Scientist: The target is a PadR family transcriptional regulator from Lactobacillaceae.

Target sequence: MIQDISSQILKGILQGIMLLILDQQPEYGYGLGRKLNDYGLVAIPKGTIYPLLTTMEKRGLIEGRIQSSPAGPDRKYYFITAAGITAKNEFTNEWRQLENVVNKLLDKESKK

Starting minibinder sequence: SNFKKRFLKAVKKPGGEELFDKMYDFAENLVEETDDDDIIAKRAFDFLNKHEDYFEDEEYLQAAYDILAQVIKMFQKIKKAQ

All structures and effects on binding here are computed, not measured.

The first step is Q62W, in the binder's fourth helix. Good idea or bad idea for binding?

Colleague: Neither, really; predicted binding holds steady. The glutamine rests against target G29 and Y50, and tryptophan also reaches Y30, K46, I49 and L53. However, hydrogen bonds from binder E58 to target Y50 and from binder Y65 to target T54 disappear, which may cancel the gains. The starting design remains the parent sequence.

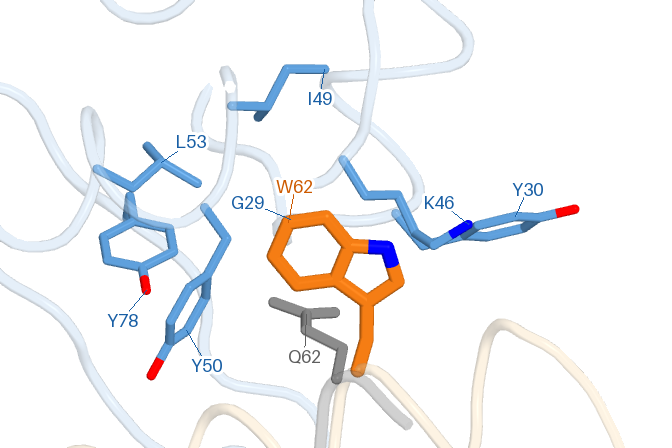
Q62W near target G29, Y30, K46, I49, Y50 and L53, with the old side chain gray, the new one orange and target residues blue. These views use one predicted model apiece and draw its polar contacts as dashes; a bond that most other predictions lack is treated as absent in the text.

Scientist: Would Y60M, in the same helix, compromise the binder's hold on the target?

Colleague: Yes, the hold is predicted to loosen. Binder Y60 lies against P73 in a target loop, whereas methionine cannot be placed reliably. A flat ring may suit the proline better than a flexible chain does. Tyrosine stays.

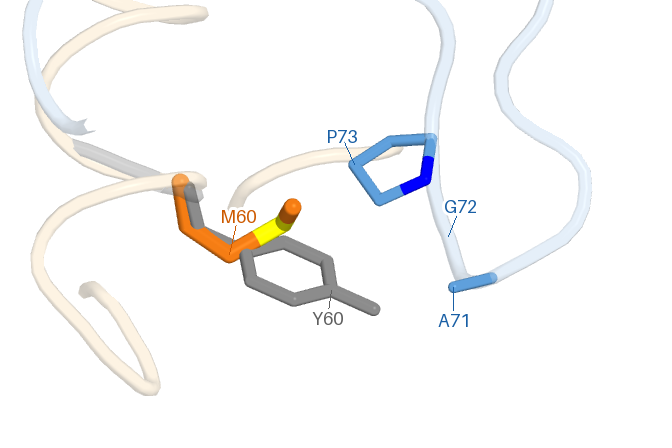
Y60M beside target A71, G72 and P73.

Scientist: Assume A41Y is introduced in the binder's third helix. Is binding predicted to drop?

Colleague: No, it's predicted to rise sharply. Alanine touches target P51 and T54, and tyrosine keeps both while extending along that helix to K58, probably covering surface a methyl group leaves bare. Binder K42 also meets target G47, and binder K73 reaches target E57 and K58. A41Y joins the parent sequence.

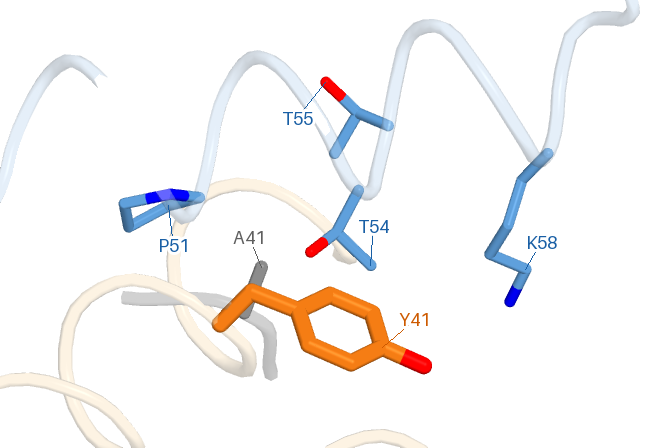
A41Y with target P51, T54, T55 and K58.

Scientist: Is binding impaired by A63S, in the fourth helix?

Colleague: Yes, it's predicted to be impaired. Alanine only grazes target P73 and D74, while serine forms a hydrogen bond to the D74 backbone. The contacts don't explain the decline, though a new bond need not repay the cost of stripping water from a hydroxyl. Alanine is kept.

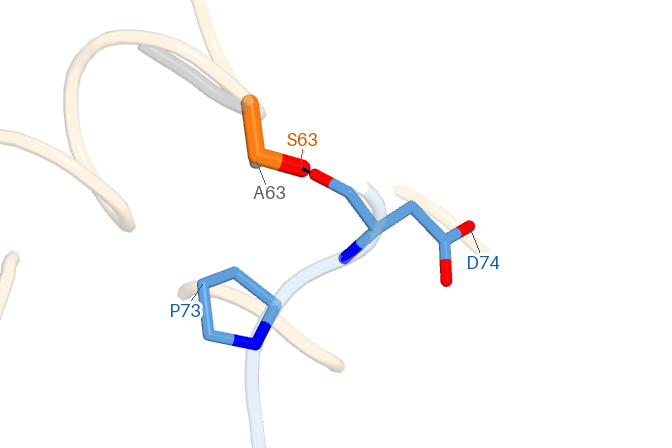
A63S next to target P73 and D74.

Scientist: What does Q62R do to complex formation?

Colleague: Complex formation is predicted to be strongly disfavoured. In the current parent sequence, Q62 touches target G29 and Y50 and hydrogen-bonds to the Y30 backbone. Arginine's placement is uncertain. Target G29 and Y30 begin a helix, where exposed backbone NH groups would plausibly make a positive charge unwelcome. The edit is dropped.

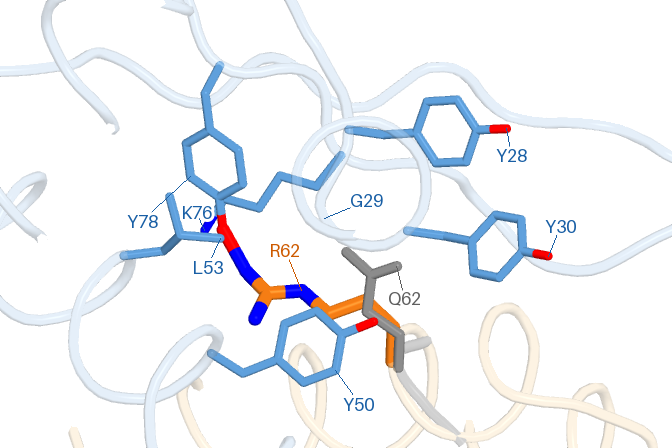
Q62R among target Y28, G29, Y30, Y50 and K76.

Scientist: Back at binder position 60, is Y60Q good or bad for binding?

Colleague: Bad; predicted binding falls steeply. The tyrosine now covers both G72 and P73 in the target loop, and the glutamine variant has no trustworthy modelled fit. A small polar amide is probably a poor substitute for the broad face of a ring. The parent sequence keeps Y60.

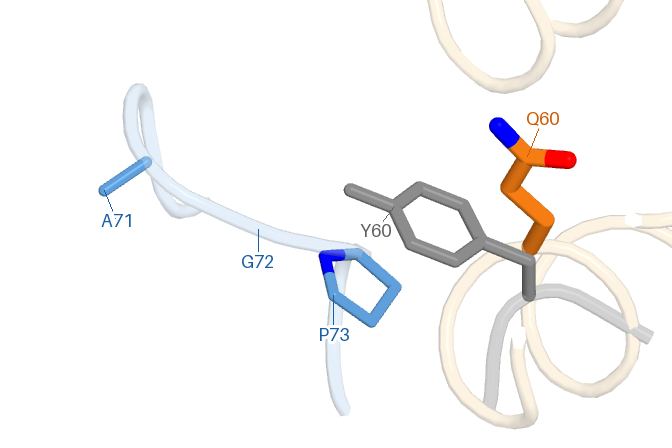
Y60Q, with the variant laid onto the earlier design's pose, near target A71, G72 and P73.

Scientist: Would E59R, one position earlier in the fourth helix, weaken the hold on the target?

Colleague: Yes, the predicted hold is far weaker. The glutamate lies against target Y30 and P73 and forms a salt bridge with R75. No dependable arrangement emerges for arginine, but it would presumably turn that attraction into repulsion. Binder E59 stays.

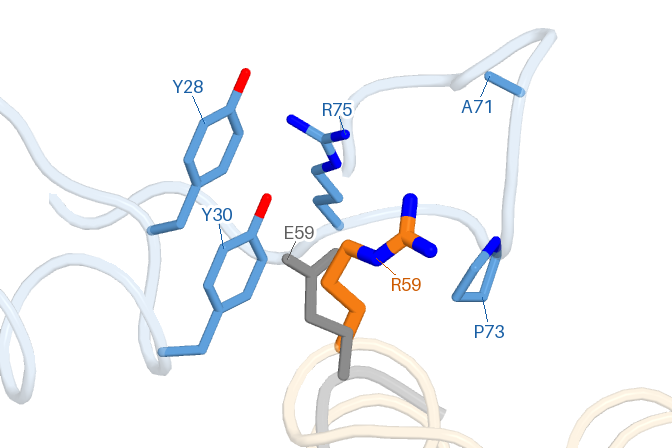
E59R with target Y28, Y30, P73 and R75.

Scientist: Suppose the next step is E58K, in the same helix. Is binding expected to drop?

Colleague: Yes, it's expected to drop a long way. Binder E58 sits against target Y30, K46 and Y50, with a hydrogen bond to Y50. Where lysine would settle is unclear. Its charged amine cannot accept a hydrogen bond and could repel target K46, either of which might account for the loss. Glutamate is retained.

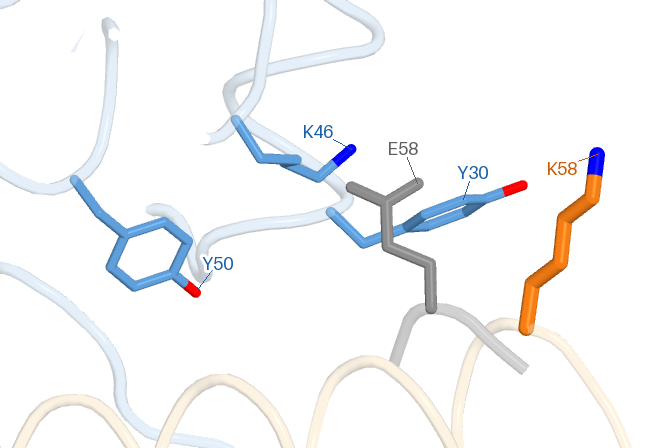
E58K beside target Y30, K46 and Y50.

Scientist: Is binding impaired by K73D, farther along the fourth helix?

Colleague: Not at all; it's predicted to be enhanced. Binder K73 forms a salt bridge with target E57, but it also leans on target K58 and sits close to the like charge of target K76. Aspartate gives up the bridge and only brushes K58, while binder Y41 gains a hydrogen bond to that lysine. Removing a positive charge near two target lysines may be worth more than the lost bridge. K73D is carried forward with A41Y.

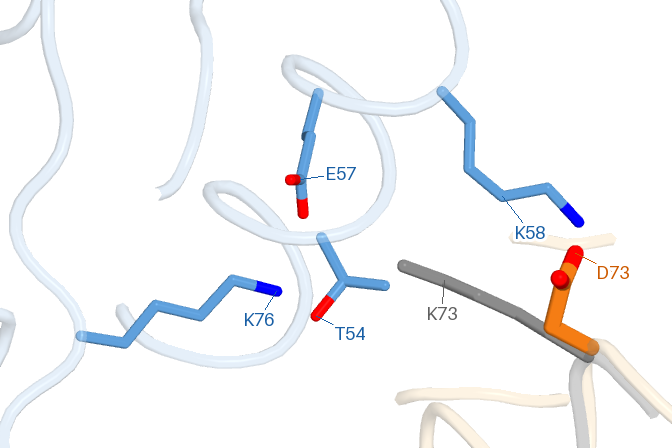
K73D near target T54, E57, K58 and K76.

Scientist: Predict the effect of Y65V, in the same helix, on complex formation.

Colleague: It's predicted to be much less favourable. Binder Y65 rests on target Y50 and hydrogen-bonds to T54, whereas valine makes no lasting contact with the target. It has no hydroxyl and is probably too short to span the gap. A salt bridge appears between binder E52 and target K46, but evidently doesn't compensate. Y65 remains.

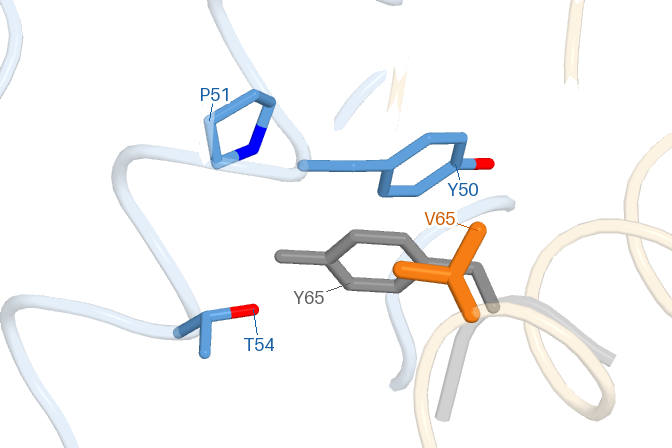
Y65V with target Y50, P51 and T54.

Scientist: Returning to the third helix, Y41Q: good idea or bad idea?

Colleague: Bad idea; modelled binding drops sharply. Glutamine still touches target P51 and T54 and adds T55, but it loses the tyrosine's packing and hydrogen bond with K58. Binder D73 picks up a salt bridge to that lysine without rescuing the design, which suggests that a charge pair cannot replace what the ring supplies. Y41 is kept.

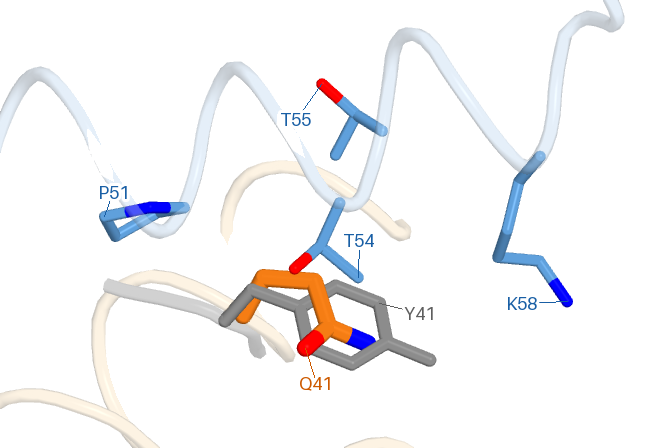
Y41Q alongside target P51, T54, T55 and K58.

Scientist: Would Y41L compromise the binder's grip?

Colleague: Yes, the grip is predicted to suffer badly. Leucine keeps target P51 and T54 but doesn't reach K58. Packing is also lost between binder D37 and target K58, binder F45 and target P51, and binder E58 and target Y50. Being hydrophobic seems insufficient here; tyrosine's length, flat shape and hydroxyl may all contribute. The parent sequence is unchanged.

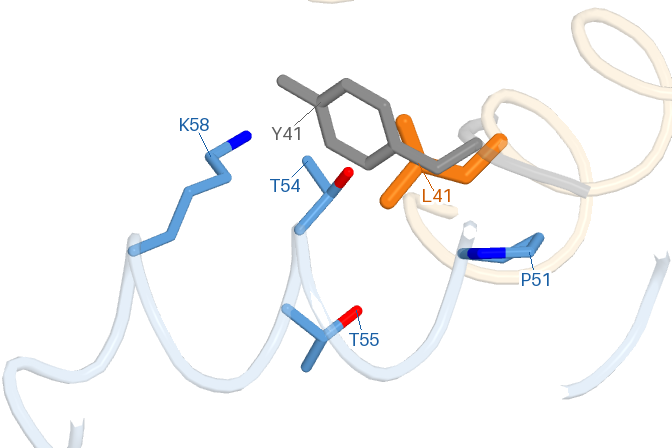
Y41L near target P51, T54, T55 and K58.

Scientist: Assume Y60R is introduced. Does predicted binding fall?

Colleague: Yes, a large fall is predicted. Arginine maintains contact with target P73 but not G72, and binder E58 no longer rests on target Y50. Although arginine has a flat tip, that tip is charged and sits on a flexible chain, so it probably covers this loop less well than an aromatic ring. The edit is set aside.

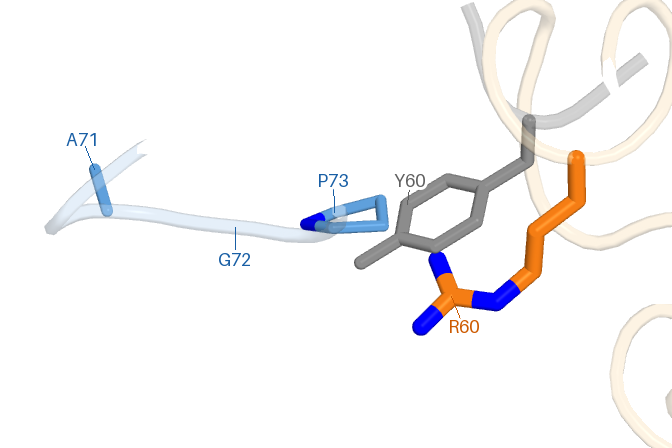
Y60R next to target A71, G72 and P73.

Scientist: Does E59Q impair binding?

Colleague: No, predicted binding is preserved. Glutamine stays against target Y30 and replaces the salt bridge to R75 with a hydrogen bond. So the negative charge appears dispensable as long as the side chain can still accept a bond from that arginine, in keeping with the result for E59R. With no clear gain, the parent sequence retains glutamate.

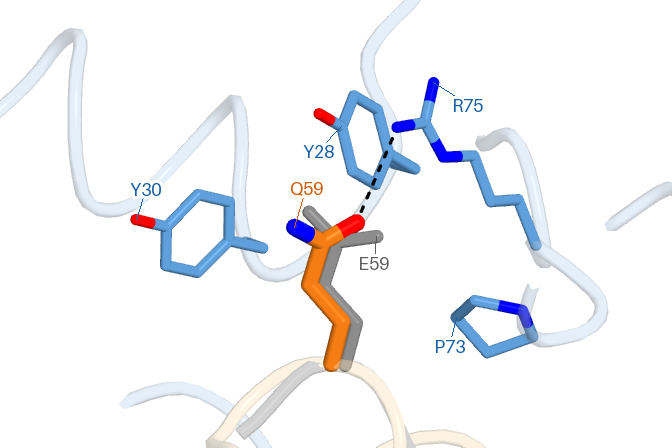
E59Q among target Y28, Y30, P73 and R75.

Scientist: What is the outlook for complex formation with Y60E?

Colleague: It's predicted to be heavily disfavoured. Where tyrosine covers target G72 and P73, glutamate scarcely reaches the proline. Binder F45, E58 and E59 also lose their packing against target P51, Y50 and Y30, respectively. Both charges fare poorly at position 60, which points to the missing ring more than to the sign of the charge. Tyrosine stays.

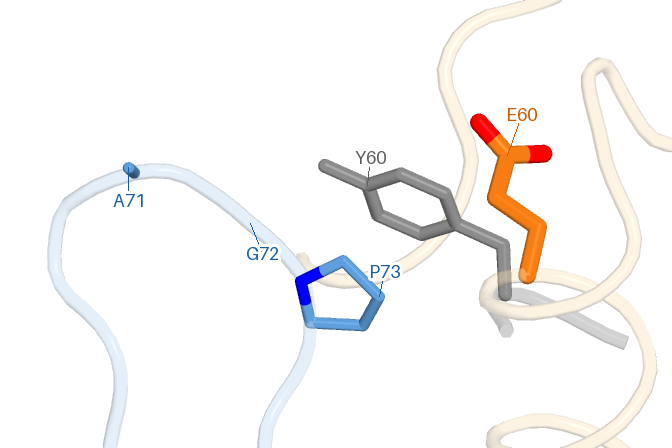
Y60E with target A71, G72 and P73.

Scientist: How about Q62M, good or bad for binding?

Colleague: Neither; computed binding is about level. Methionine keeps the contact with target Y50 but gives up G29 and the hydrogen bond to the Y30 backbone. The contacts don't show why that costs so little, though a nonpolar side chain may be cheaper to bury beside a tyrosine. The edit isn't carried forward.

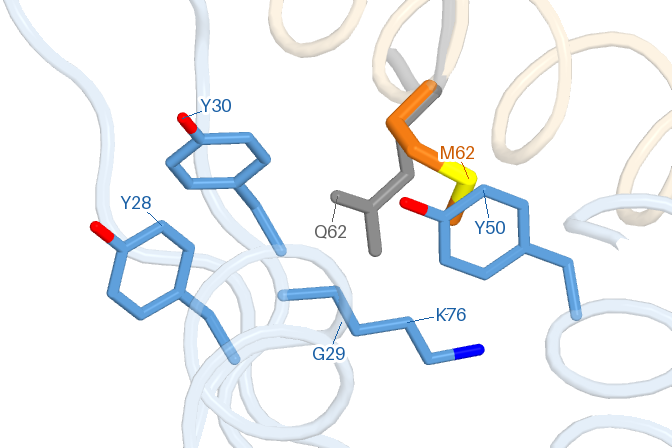
Q62M beside target Y28, G29, Y30, Y50 and K76.

Scientist: Would Y60F loosen the hold on the target?

Colleague: Unlikely; the predicted hold stays much the same. Phenylalanine lies over target G72 and P73 just as tyrosine does. This step removes only the hydroxyl, so, taken with the losses for methionine, glutamine, arginine and glutamate, it suggests that the aromatic ring is what counts. The parent sequence still has Y60.

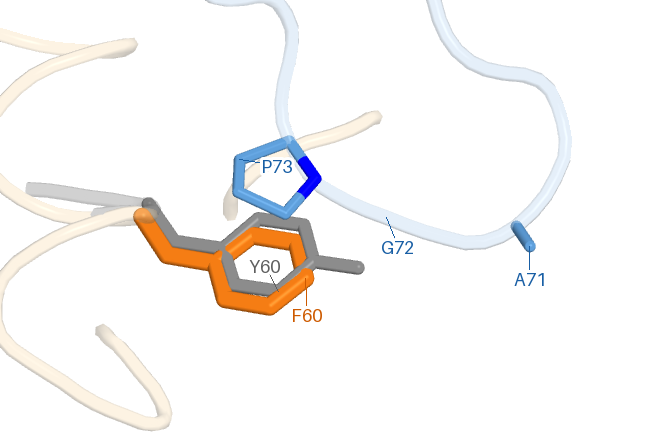
Y60F alongside target A71, G72 and P73.

Scientist: Suppose the binder takes Q62E. Is binding predicted to drop?

Colleague: No, it's predicted to rise. Glutamate keeps glutamine's packing against target G29 and Y50, and hydrogen-bonds to the backbone of both G29 and Y30 instead of Y30 alone. A carboxylate plausibly suits the free NH groups and partial positive charge at the start of that helix. That would fit the neutral tryptophan and methionine changing little and the positive arginine doing much worse. Binder K9 and Y65 also gain hydrogen bonds to the backbones of target S69 and Y50, respectively. Q62E enters the parent sequence.

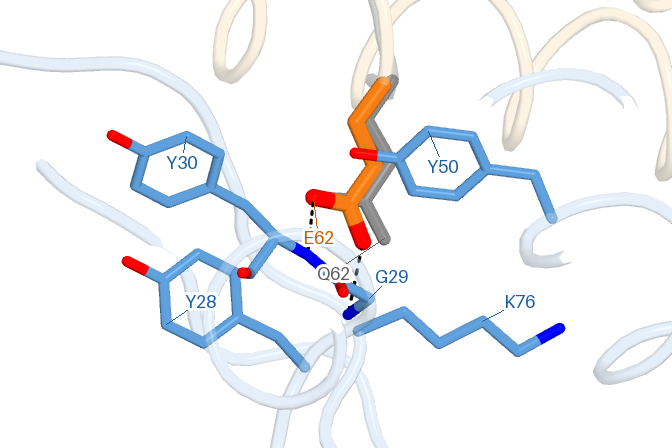
Q62E with target Y28, G29, Y30, Y50 and K76.

Scientist: Is binding impaired by Y65H?

Colleague: Yes, it's predicted to be severely impaired. Binder Y65 now lies on target Y50 and hydrogen-bonds to both its backbone and T54, while histidine holds no stable contact. Binder E58 gains a salt bridge to target K46 but lets go of Y50, and binder K9 loses its bond to target S69. As with valine, the shorter side chain probably lacks the reach, even though this one is aromatic. Y65 is kept.

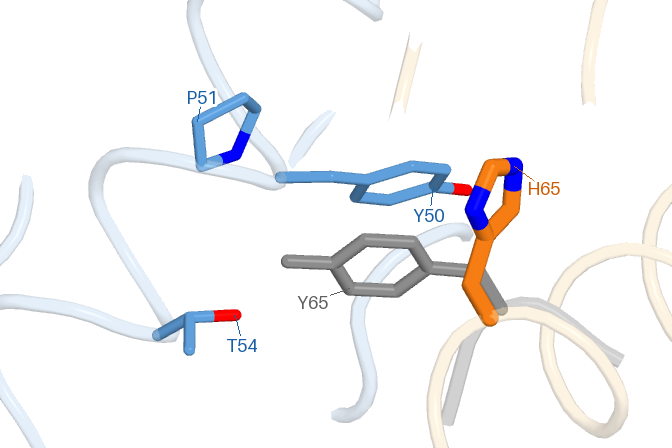
Y65H near target Y50, P51 and T54.

Scientist: Which design ranks best overall?

Colleague: The one carrying A41Y, Q62E and K73D. It is predicted to bind far better than the starting design, and its interface is modelled with confidence.

Its sequence is: SNFKKRFLKAVKKPGGEELFDKMYDFAENLVEETDDDDIIYKRAFDFLNKHEDYFEDEEYLEAAYDILAQVIDMFQKIKKAQ

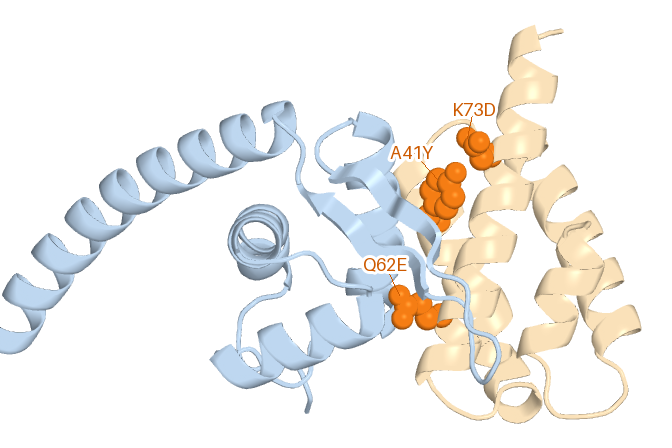
The whole final complex, with the target pale blue, the binder pale orange and the side chains changed by A41Y, Q62E and K73D as orange spheres.

Scientist: So what does this target want from a binder?

Colleague: The predictions favour aromatic side chains along the target helix that runs from K46 to K58. Binder Y41 spans target P51, T54 and K58, and binder Y65 joins target Y50 to T54, with tyrosine well ahead of every smaller replacement tried at either position. Binder F45 lies on the same helix, though no step tests it. Over the target's G72 and P73, binder position 60 does best with a ring, either tyrosine or phenylalanine.

Around those rings, the predictions favour acidic or hydrogen-bond-accepting side chains on the binder: glutamate at 62 for the backbone of target G29 and Y30, glutamate at 58 beside target K46 and Y50, and glutamate or glutamine at 59 for target R75. Aspartate is preferred to lysine at binder position 73, near the target's lysines. They argue against positive charges at binder positions 58, 59, 62 and 73, serine in place of alanine at 63, losing the ring at 60, and shortening the tyrosines at 41 and 65.